# Substitutions in an antibody Fv against a bacterial nucleotidyl transferase domain

The target was a bacterial polymerase nucleotidyl transferase domain-containing protein, and the binder was an antibody Fv.

Target sequence: MDKAKIETILKELKERLTEIYGEDLIEIVLYGSYARGEASEDSDIDIFVLLKKVKNPFKERQKFAQIVWELSLKNDIVISALPVEYEQFQNKSLPIFCQAREEGVMI

Starting design: VH: QVQLVQSGAEVKKTGSSVKVSCKASGYISTDNPIHWVRQAPGQALEWMGHFFPALSSAKYNDKFKGRVTLTVDRSMSTAYMELSSLRSEDTAMYYCKTEFNFGAYWGQGTMVTVSS VL: DIVMTQSPDSLAVSLGERATINCKSSQSLLDDTDKNNYLTWYQQKPGQPPKLLIYWASKRASGVPDRFSGSGSGTDFTLTISSLQAEDVAVYYCQNDDDIPWTFGQGTKVEIK

In silico complex, binder last:
Amino acid sequence: MDKAKIETILKELKERLTEIYGEDLIEIVLYGSYARGEASEDSDIDIFVLLKKVKNPFKERQKFAQIVWELSLKNDIVISALPVEYEQFQNKSLPIFCQAREEGVMI
Amino acid sequence: QVQLVQSGAEVKKTGSSVKVSCKASGYISTDNPIHWVRQAPGQALEWMGHFFPALSSAKYNDKFKGRVTLTVDRSMSTAYMELSSLRSEDTAMYYCKTEFNFGAYWGQGTMVTVSS
Amino acid sequence: DIVMTQSPDSLAVSLGERATINCKSSQSLLDDTDKNNYLTWYQQKPGQPPKLLIYWASKRASGVPDRFSGSGSGTDFTLTISSLQAEDVAVYYCQNDDDIPWTFGQGTKVEIK
């Protein structure tokens, strides 16, 4: 699946998440193999859902799990979506955040 | 079915460190946080921190900032809690806990006794 | 930190009677996004780890008897045991599940009168 089609799918995801979060949704970031152009057909589509606040990441993910599952099924893909507090994404030196800031695609 | 099995009881001196292990039978999911909660004898439960495996990151109760380190060894399905600079008031039962949807699994607890 | 205050500290109730435990948080536990109250109740018997009773202030966890119910919203919450049984003798804790640190109340010991 080419990168342009994935970005179209993720823009739909962003629209649906905006209905839940409104202004609390800052950005959706594509990272990992699809962002680098190294993905295979079996690769997950890795995204961060950047929010103003994330109090409990596990429970936050449950708030949008159905939407992610529906889009994944509809498009025969696997979307791996992690909620992350925007300030943590910008300020933490975790390798996964650093890689996403360098290689990631903002949706 | 997930079971959480913790390492055995420890007796430590003030100023030393303790590292408690928590091994999951089944699996430790990248999506499930692993919490550490302690309870001094006759006292309330106290949340120490959690580790979120998907992000390889931890968050801590500020009361323990600088003394607690949480890690996970995914190859061994084992979480660790290390508490340094032990004080007598750190004498407590230490629990690991993981969350699933609207349920939780708790370890059996590890008694840590700190004496001079 | 969100301070969780339970009342009473201890409670003696006759078998078959109603037990009521109150929990107050220092700030609202109502999440504006999903409209759930992030308040959890635990039961702890001597020598055992805590057992989940109620999540989201009012939802019973799997396997919890119908006599346990939770209610309240915002800052004021209640755990009710409608007909106390002998096996319900325990210490009960409320927990803030809304923001870190995930603070607990001081506990309420329930005994048979």

HC and LC mark the binder's heavy and light chains, each numbered sequentially; residues without either label belong to the target. Every structure and binding outcome here came from computation, not experiment.

The starting design sat against the target helix running from Pro57 to Lys63. HC Pro33 and HC Glu99 lay against Phe58, while HC Ala54 reached Leu82 on a strand. Salt bridges joined HC Asp31 to Arg61, LC Asp31 to Lys63 and LC Asp98 to Lys55. LC Asp34 also touched Lys63, LC Tyr38 met Lys59, and LC Trp102 rested on Asn56.

## Trial 1: HC p.Pro33Asp

This CDR-H1 substitution was predicted to bind more tightly and became the current lead. Aspartate kept the proline's contact with Phe58, and HC Leu55 gained one with Pro57. Removing the rigid proline may have let the neighbouring loops settle closer.

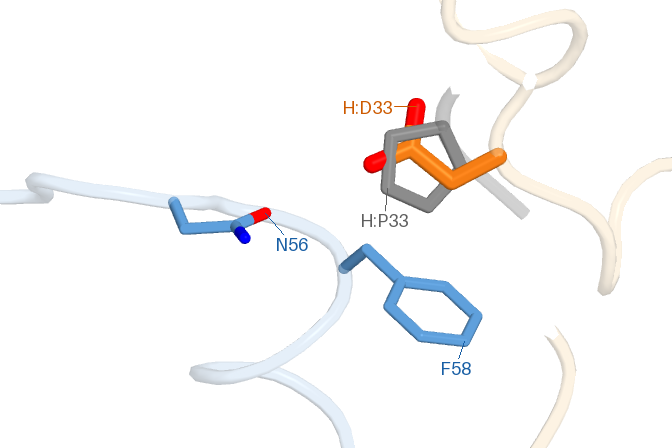
HC p.Pro33Asp near Asn56 and Phe58, with the old side chain gray, the new one orange and target residues blue. The close-ups each come from a single predicted structure, whose polar contacts are dashed; a bond that most other predictions lack is treated as absent in the text.

## Trial 2: HC p.Ser56Glu

Predicted binding was essentially unchanged, so the substitution was not kept. Serine and glutamate both only grazed Leu94, suggesting that this CDR-H2 position had room for a longer side chain but gained little from it.

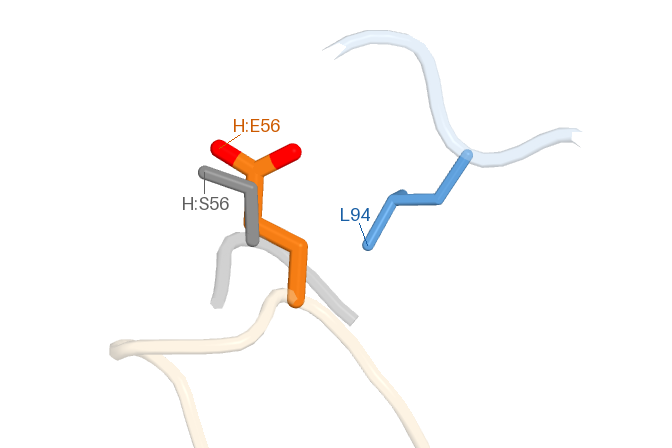
HC p.Ser56Glu beside Leu94.

## Trial 3: HC p.Thr30Phe + HC p.Asp31Ala + HC p.Phe52Tyr

The variant was predicted to bind far more weakly, and no reliable complex emerged. In the current lead, HC Thr30 made a backbone hydrogen bond to Arg61, HC Asp31 paired with its charge, and HC Phe52 covered Pro57 and Phe58. Losing the acid or placing a hydroxyl against nonpolar residues could each have been costly.

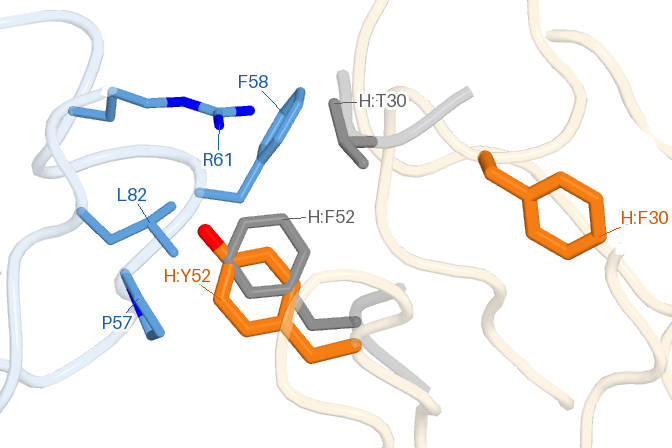
HC p.Phe52Tyr and HC p.Thr30Phe laid onto the earlier pose, with Pro57, Phe58, Arg61 and Leu82.

## Trial 4: HC p.Glu99Asp

The shorter CDR-H3 acid was predicted to bind more weakly and was dropped. Glutamate had lain against Phe58, whereas aspartate merely brushed Arg61. The pose shifted, separating HC Asp33 from Phe58 and HC Leu55 from Pro57. In this background, the extra methylene apparently helped seat the binder.

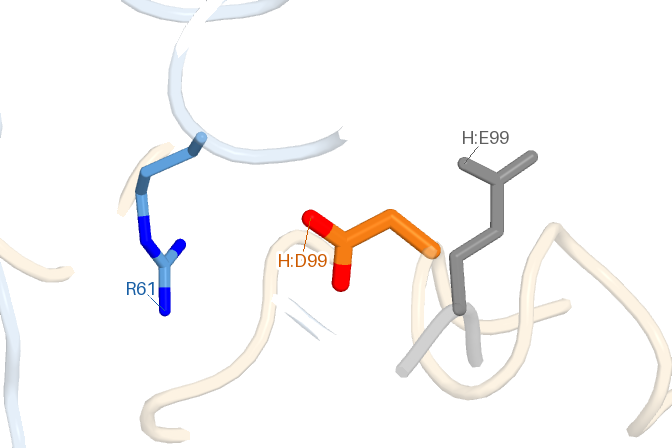
HC p.Glu99Asp near Arg61, with the old binder laid onto the new pose.

## Trial 5: HC p.Thr30Asn + HC p.Phe52Arg + LC p.Thr33Val

Much weaker binding was predicted, and the variant could not be placed with confidence. The substitutions touched the Arg61 backbone bond made by HC Thr30, the packing of HC Phe52, and the contacts of LC Thr33 with Tyr21 and Lys63. Arginine seemed poorly suited to nonpolar Pro57 and Phe58 near positive Arg61, though it was not tested alone.

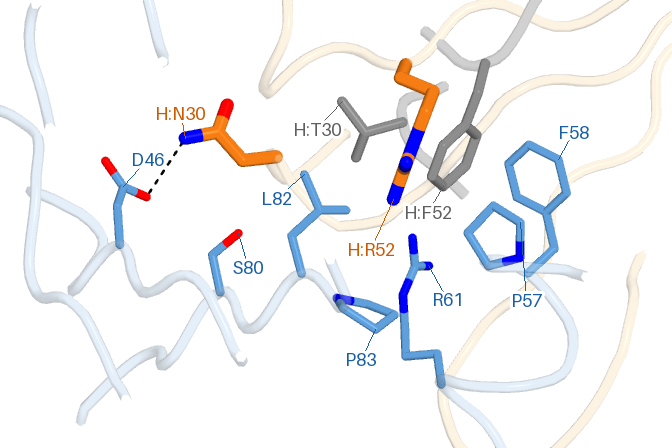
HC p.Phe52Arg and HC p.Thr30Asn with target residues including Pro57, Phe58, Arg61 and Leu82.

## Trial 6: HC p.Ala58Val + LC p.Asp98Tyr + LC p.Trp102Glu

This combination was predicted to bind more tightly, and all three substitutions entered the current lead. In CDR-L3, LC Glu102 traded tryptophan's contact with Asn56 for a salt bridge to Lys59, while LC Tyr98 replaced the Lys55 salt bridge with a hydrogen bond. HC position 58 made no lasting target contact as either residue.

Elsewhere, HC Asp31 gained packing and a backbone hydrogen bond with Arg61, and HC Leu55 reached Val84. Pairing an acid with Lys59 was a plausible benefit, but no substitution could be credited individually.

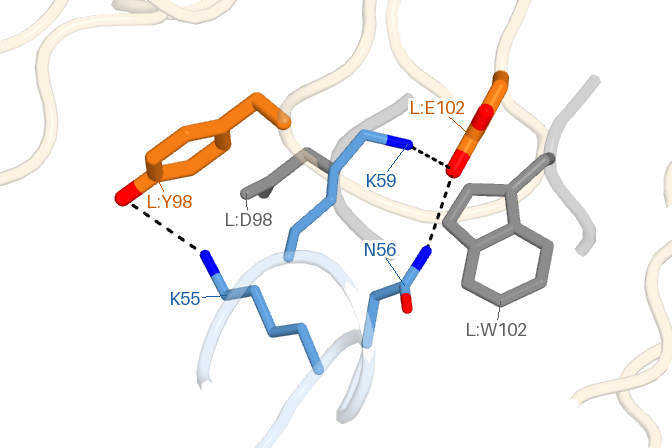
LC p.Trp102Glu and LC p.Asp98Tyr with Lys55, Asn56 and Lys59.

## Trial 7: HC p.Asp33Ser + HC p.Phe52Tyr + LC p.Asp31Glu

These substitutions left the Fv predicted to bind far more weakly. HC Ser33 scarcely reached Phe58, and HC Tyr52 kept Pro57 and Phe58 but lost Leu82. LC Glu31 preserved the Lys63 salt bridge, although LC Thr33 left that lysine. HC Asp31 also lost its packing and backbone bond with Arg61. Looser packing around Phe58 may have spread outward.

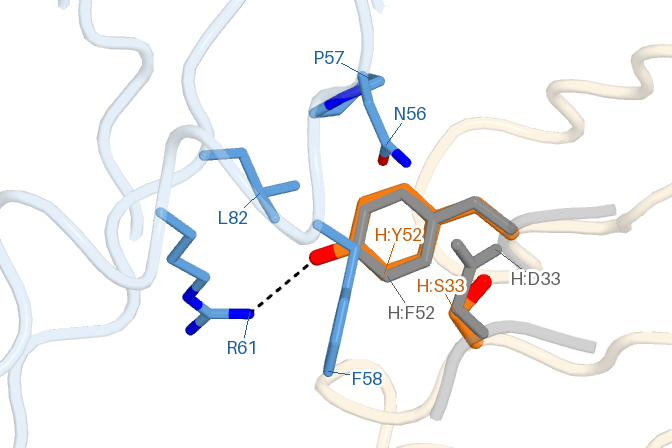
HC p.Phe52Tyr and HC p.Asp33Ser with Asn56, Pro57, Phe58, Arg61 and Leu82.

## Trial 8: HC p.Asp33Glu

With one added methylene, the design was predicted to bind much more weakly. Glutamate still met Phe58, but Lys55 lost its hydrogen bond to LC Tyr98 and its contact with LC Asp99. Since the charge was unchanged, side-chain length probably mattered, though these contacts did not fully explain so large a drop.

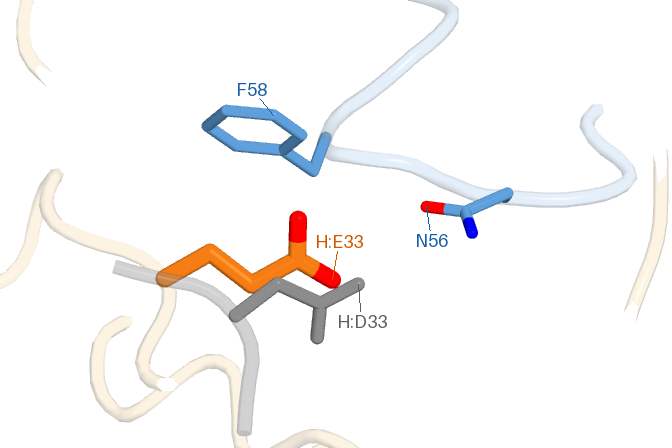
HC p.Asp33Glu beside Asn56 and Phe58.

## Trial 9: HC p.Phe52Arg + HC p.Glu99Asp + LC p.Tyr38Glu

Predicted binding fell sharply, with no dependable pose. The replaced heavy-chain residues had both contacted Phe58, and LC Tyr38 had lain along Lys59. An acid near that lysine evidently could not make up for the combined changes, which removed two aromatic rings.

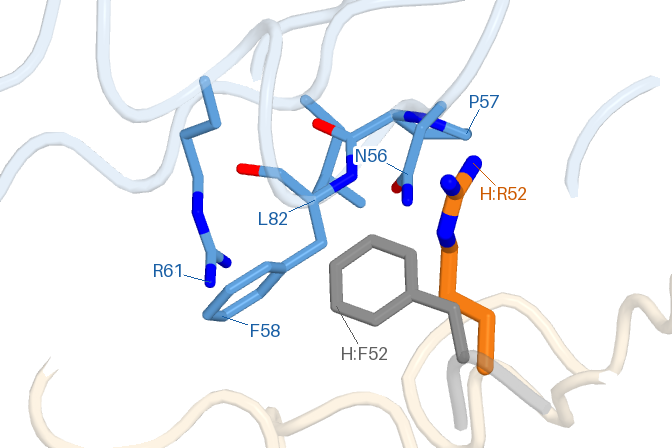
HC p.Phe52Arg laid onto the earlier pose, with Asn56, Pro57, Phe58, Arg61 and Leu82.

## Trial 10: HC p.Ser56Glu + HC p.Glu99Asp + HC p.Phe100Tyr

Tighter binding was predicted, making this variant the current lead. HC Glu56 now rested against Leu94, and HC Asp99 retained the Phe58 contact. HC Tyr100 skimmed Phe58, where phenylalanine had skimmed both Phe58 and Gln62.

Tried singly in an earlier background, HC p.Ser56Glu had been neutral and HC p.Glu99Asp unfavorable. The tyrosine, the trial 6 substitutions or their interplay could have made the difference; the contacts did not settle which.

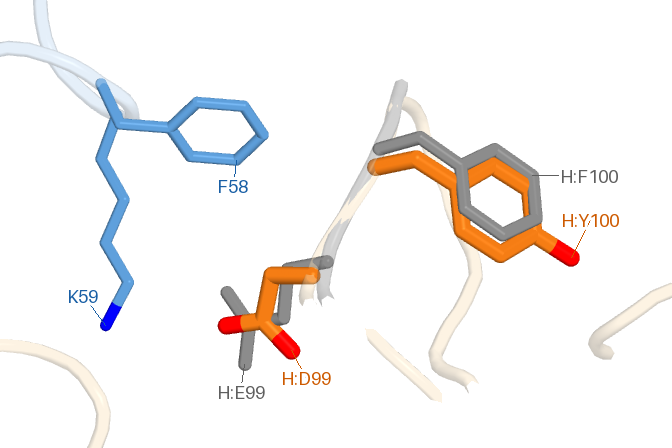
HC p.Glu99Asp and HC p.Phe100Tyr near Phe58 and Lys59.

## Trial 11: HC p.Asp33Ser + HC p.Phe52Ile + HC p.Leu55Val

The smaller side chains gave a design predicted to bind far more weakly. HC Ser33 kept aspartate's hydrogen bond to Asn56 but lost Phe58. HC Ile52 retained only Pro57, and HC Val55 held Phe97 while giving up Pro57, Leu82 and Val84. HC Asp31 lost its backbone bond to Arg61.

HC Asp99 gained a hydrogen bond to Asn56 and LC Asp99 a salt bridge to Lys55, but these apparently could not replace the hydrophobic coverage.

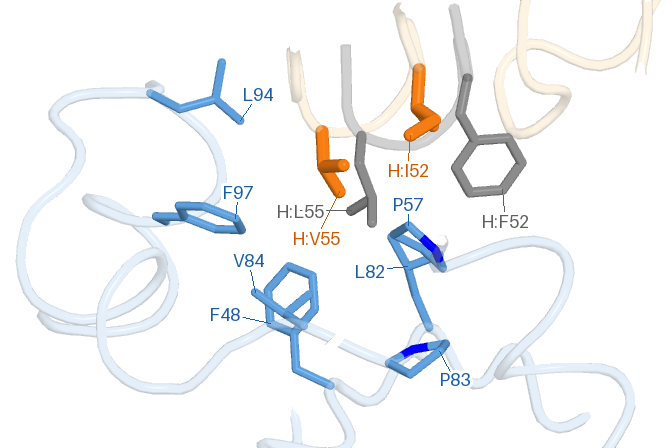
HC p.Leu55Val and HC p.Phe52Ile with target residues including Pro57, Leu82, Val84 and Phe97.

## Trial 12: HC p.Asp31Leu + HC p.Asp99Glu + LC p.Lys35Gly

This set was predicted to bind much more weakly. HC Leu31 lost all of aspartate's interactions with Arg61, a likely cause. HC Glu99 kept Phe58 and added a hydrogen bond to Gln62, while LC position 35 stayed clear of the target. As the pose moved, LC Trp56 met Gln62, but contacts with Asn56, Val84 and Tyr21 were lost.

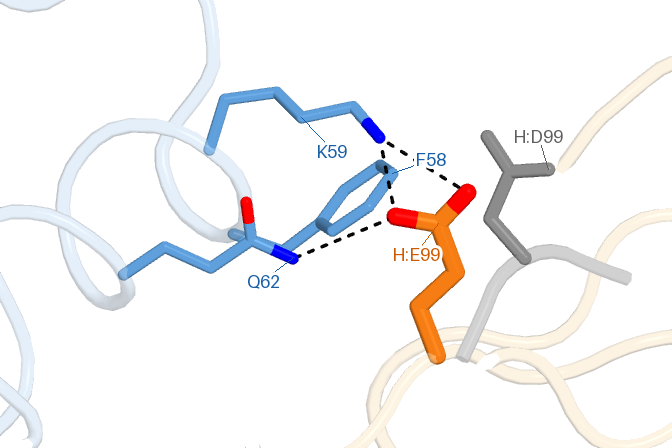
HC p.Asp99Glu with Phe58, Lys59 and Gln62.

## Trial 13: HC p.Asp31Ala + HC p.Leu55Ile + HC p.Phe102Arg

The Fv was predicted to bind more weakly than the current lead. HC Ala31 only brushed Phe58 and Arg61, forfeiting the salt bridge, whereas HC Ile55 preserved leucine's hydrophobic contacts. HC Arg102 lost phenylalanine's faint touch on Gln62, and HC Glu56 gained a backbone hydrogen bond with Lys92. The missing acid was again the clearest suspect.

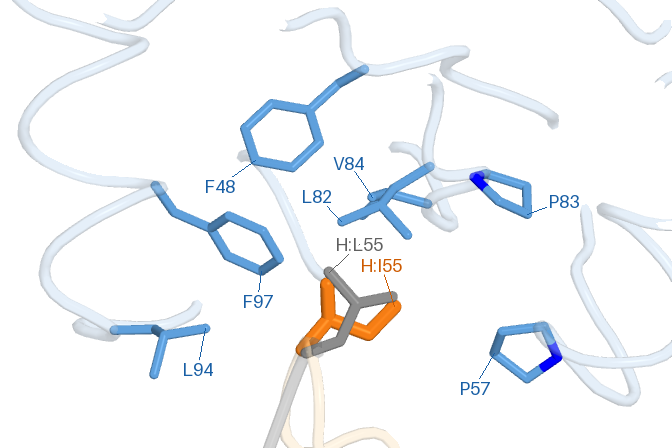
HC p.Leu55Ile with target residues including Pro57, Leu82, Val84 and Phe97.

## Trial 14: HC p.Asp33Asn + HC p.Asp99Phe + LC p.Tyr98Gln

A large loss of binding was predicted. HC Asn33 and HC Phe99 both met Phe58, but the hydrogen bond from HC position 33 to Asn56 disappeared. LC Gln98 hydrogen-bonded to Lys59, where tyrosine had only grazed Lys55.

The binder shifted, gaining contacts with Phe58, Arg61 and the Lys55 backbone. However, LC Asp97 lost its salt bridge and backbone bond to Lys59, and HC Leu55 left Val84. Removing two acids beside this basic helix may have favored the altered seating.

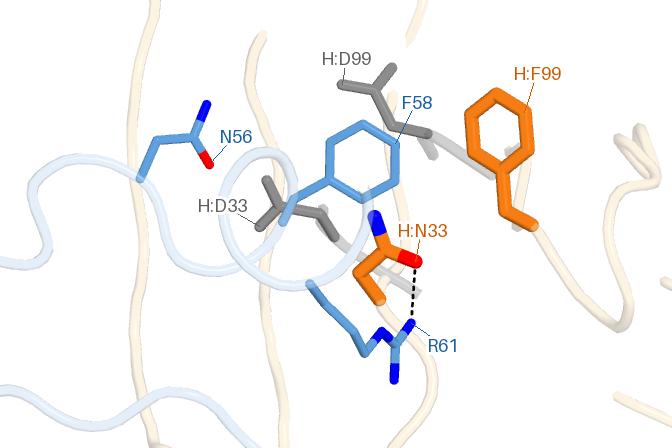
HC p.Asp33Asn and HC p.Asp99Phe with Asn56, Phe58 and Arg61.

## Trial 15: HC p.His50Met + HC p.Phe52Leu + HC p.Ala54Leu

The altered CDR-H2 was predicted to bind far more weakly and yielded no trustworthy pose. HC His50 had lightly touched Asn56, HC Phe52 had spanned Pro57, Phe58 and Leu82, and HC Ala54 had fitted against Leu82. All replacements were nonpolar, suggesting that shape mattered as well as hydrophobicity.

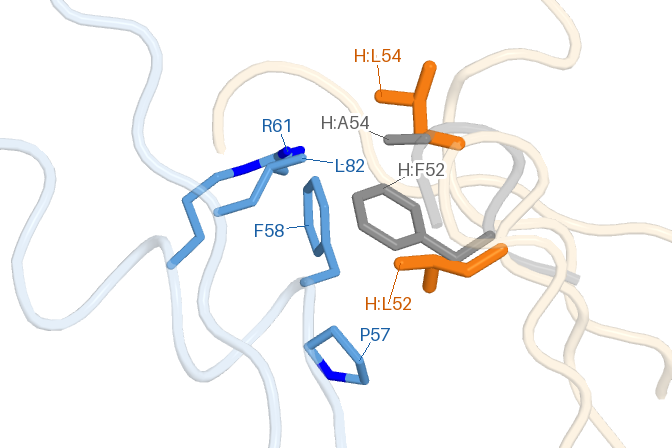
HC p.Phe52Leu and HC p.Ala54Leu with Pro57, Phe58, Arg61 and Leu82.

## Trial 16: HC p.Asp99Thr + LC p.Asp97Ser + LC p.Tyr98Trp

Binding was predicted to be much weaker, and the complex could not be modelled confidently. HC Asp99 had contacted Phe58, LC Asp97 had held Lys59, and LC Tyr98 had sat lightly by Lys55. Serine could not form the Lys59 salt bridge, a plausible but unisolated cause.

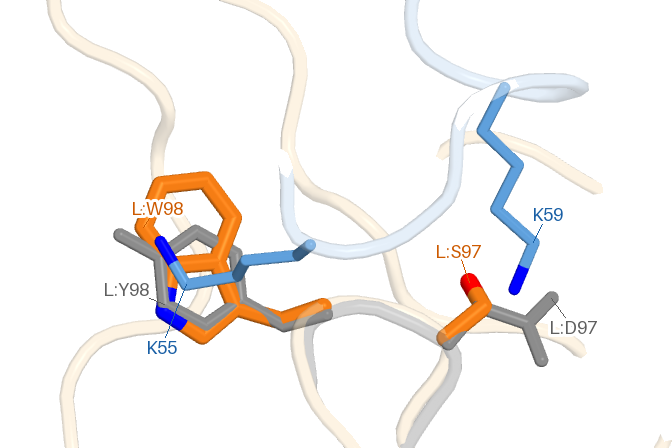
LC p.Asp97Ser and LC p.Tyr98Trp laid onto the earlier pose, with Lys55 and Lys59.

## The resulting design

The best design came from trial 10 and carried HC p.Pro33Asp + HC p.Ser56Glu + HC p.Ala58Val + HC p.Glu99Asp + HC p.Phe100Tyr + LC p.Asp98Tyr + LC p.Trp102Glu. It was predicted to bind far more tightly than the starting design, with moderate confidence in the modelled interface.

Final design: VH: QVQLVQSGAEVKKTGSSVKVSCKASGYISTDNDIHWVRQAPGQALEWMGHFFPALESVKYNDKFKGRVTLTVDRSMSTAYMELSSLRSEDTAMYYCKTDYNFGAYWGQGTMVTVSS VL: DIVMTQSPDSLAVSLGERATINCKSSQSLLDDTDKNNYLTWYQQKPGQPPKLLIYWASKRASGVPDRFSGSGSGTDFTLTISSLQAEDVAVYYCQNDYDIPETFGQGTKVEIK

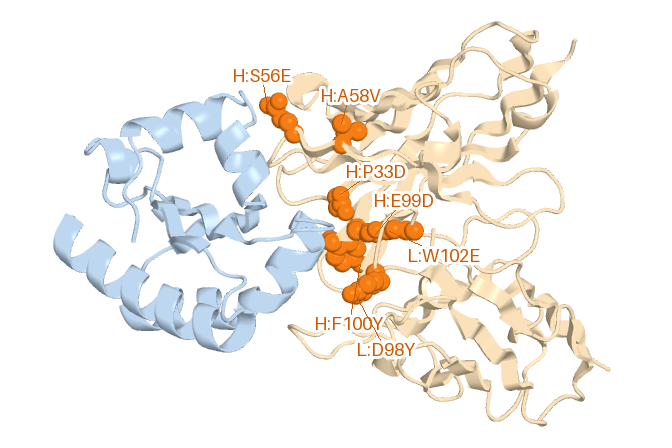
The final complex, with the target pale blue, the binder pale orange and side chains differing from the start as orange spheres.

## What this target wants from a binder

The predictions favored close hydrophobic coverage of Pro57, Phe58, Leu82, Val84 and Phe97. HC Phe52, small HC Ala54 and HC Leu55 supplied it; isoleucine at HC 55 kept the contacts, whereas valine fell short. Beside Phe58, HC 33 was best as aspartate, while the preferred acid at HC 99 appeared to depend on its surroundings.

They also favored acids facing the helix's basic residues: HC Asp31 for Arg61, LC Asp97 and LC Glu102 for Lys59, and LC Asp31 for Lys63. The changes to avoid were lengthening HC Asp33, removing the acids at HC 31 or LC 97, and replacing HC Phe52, although only the first was tested alone.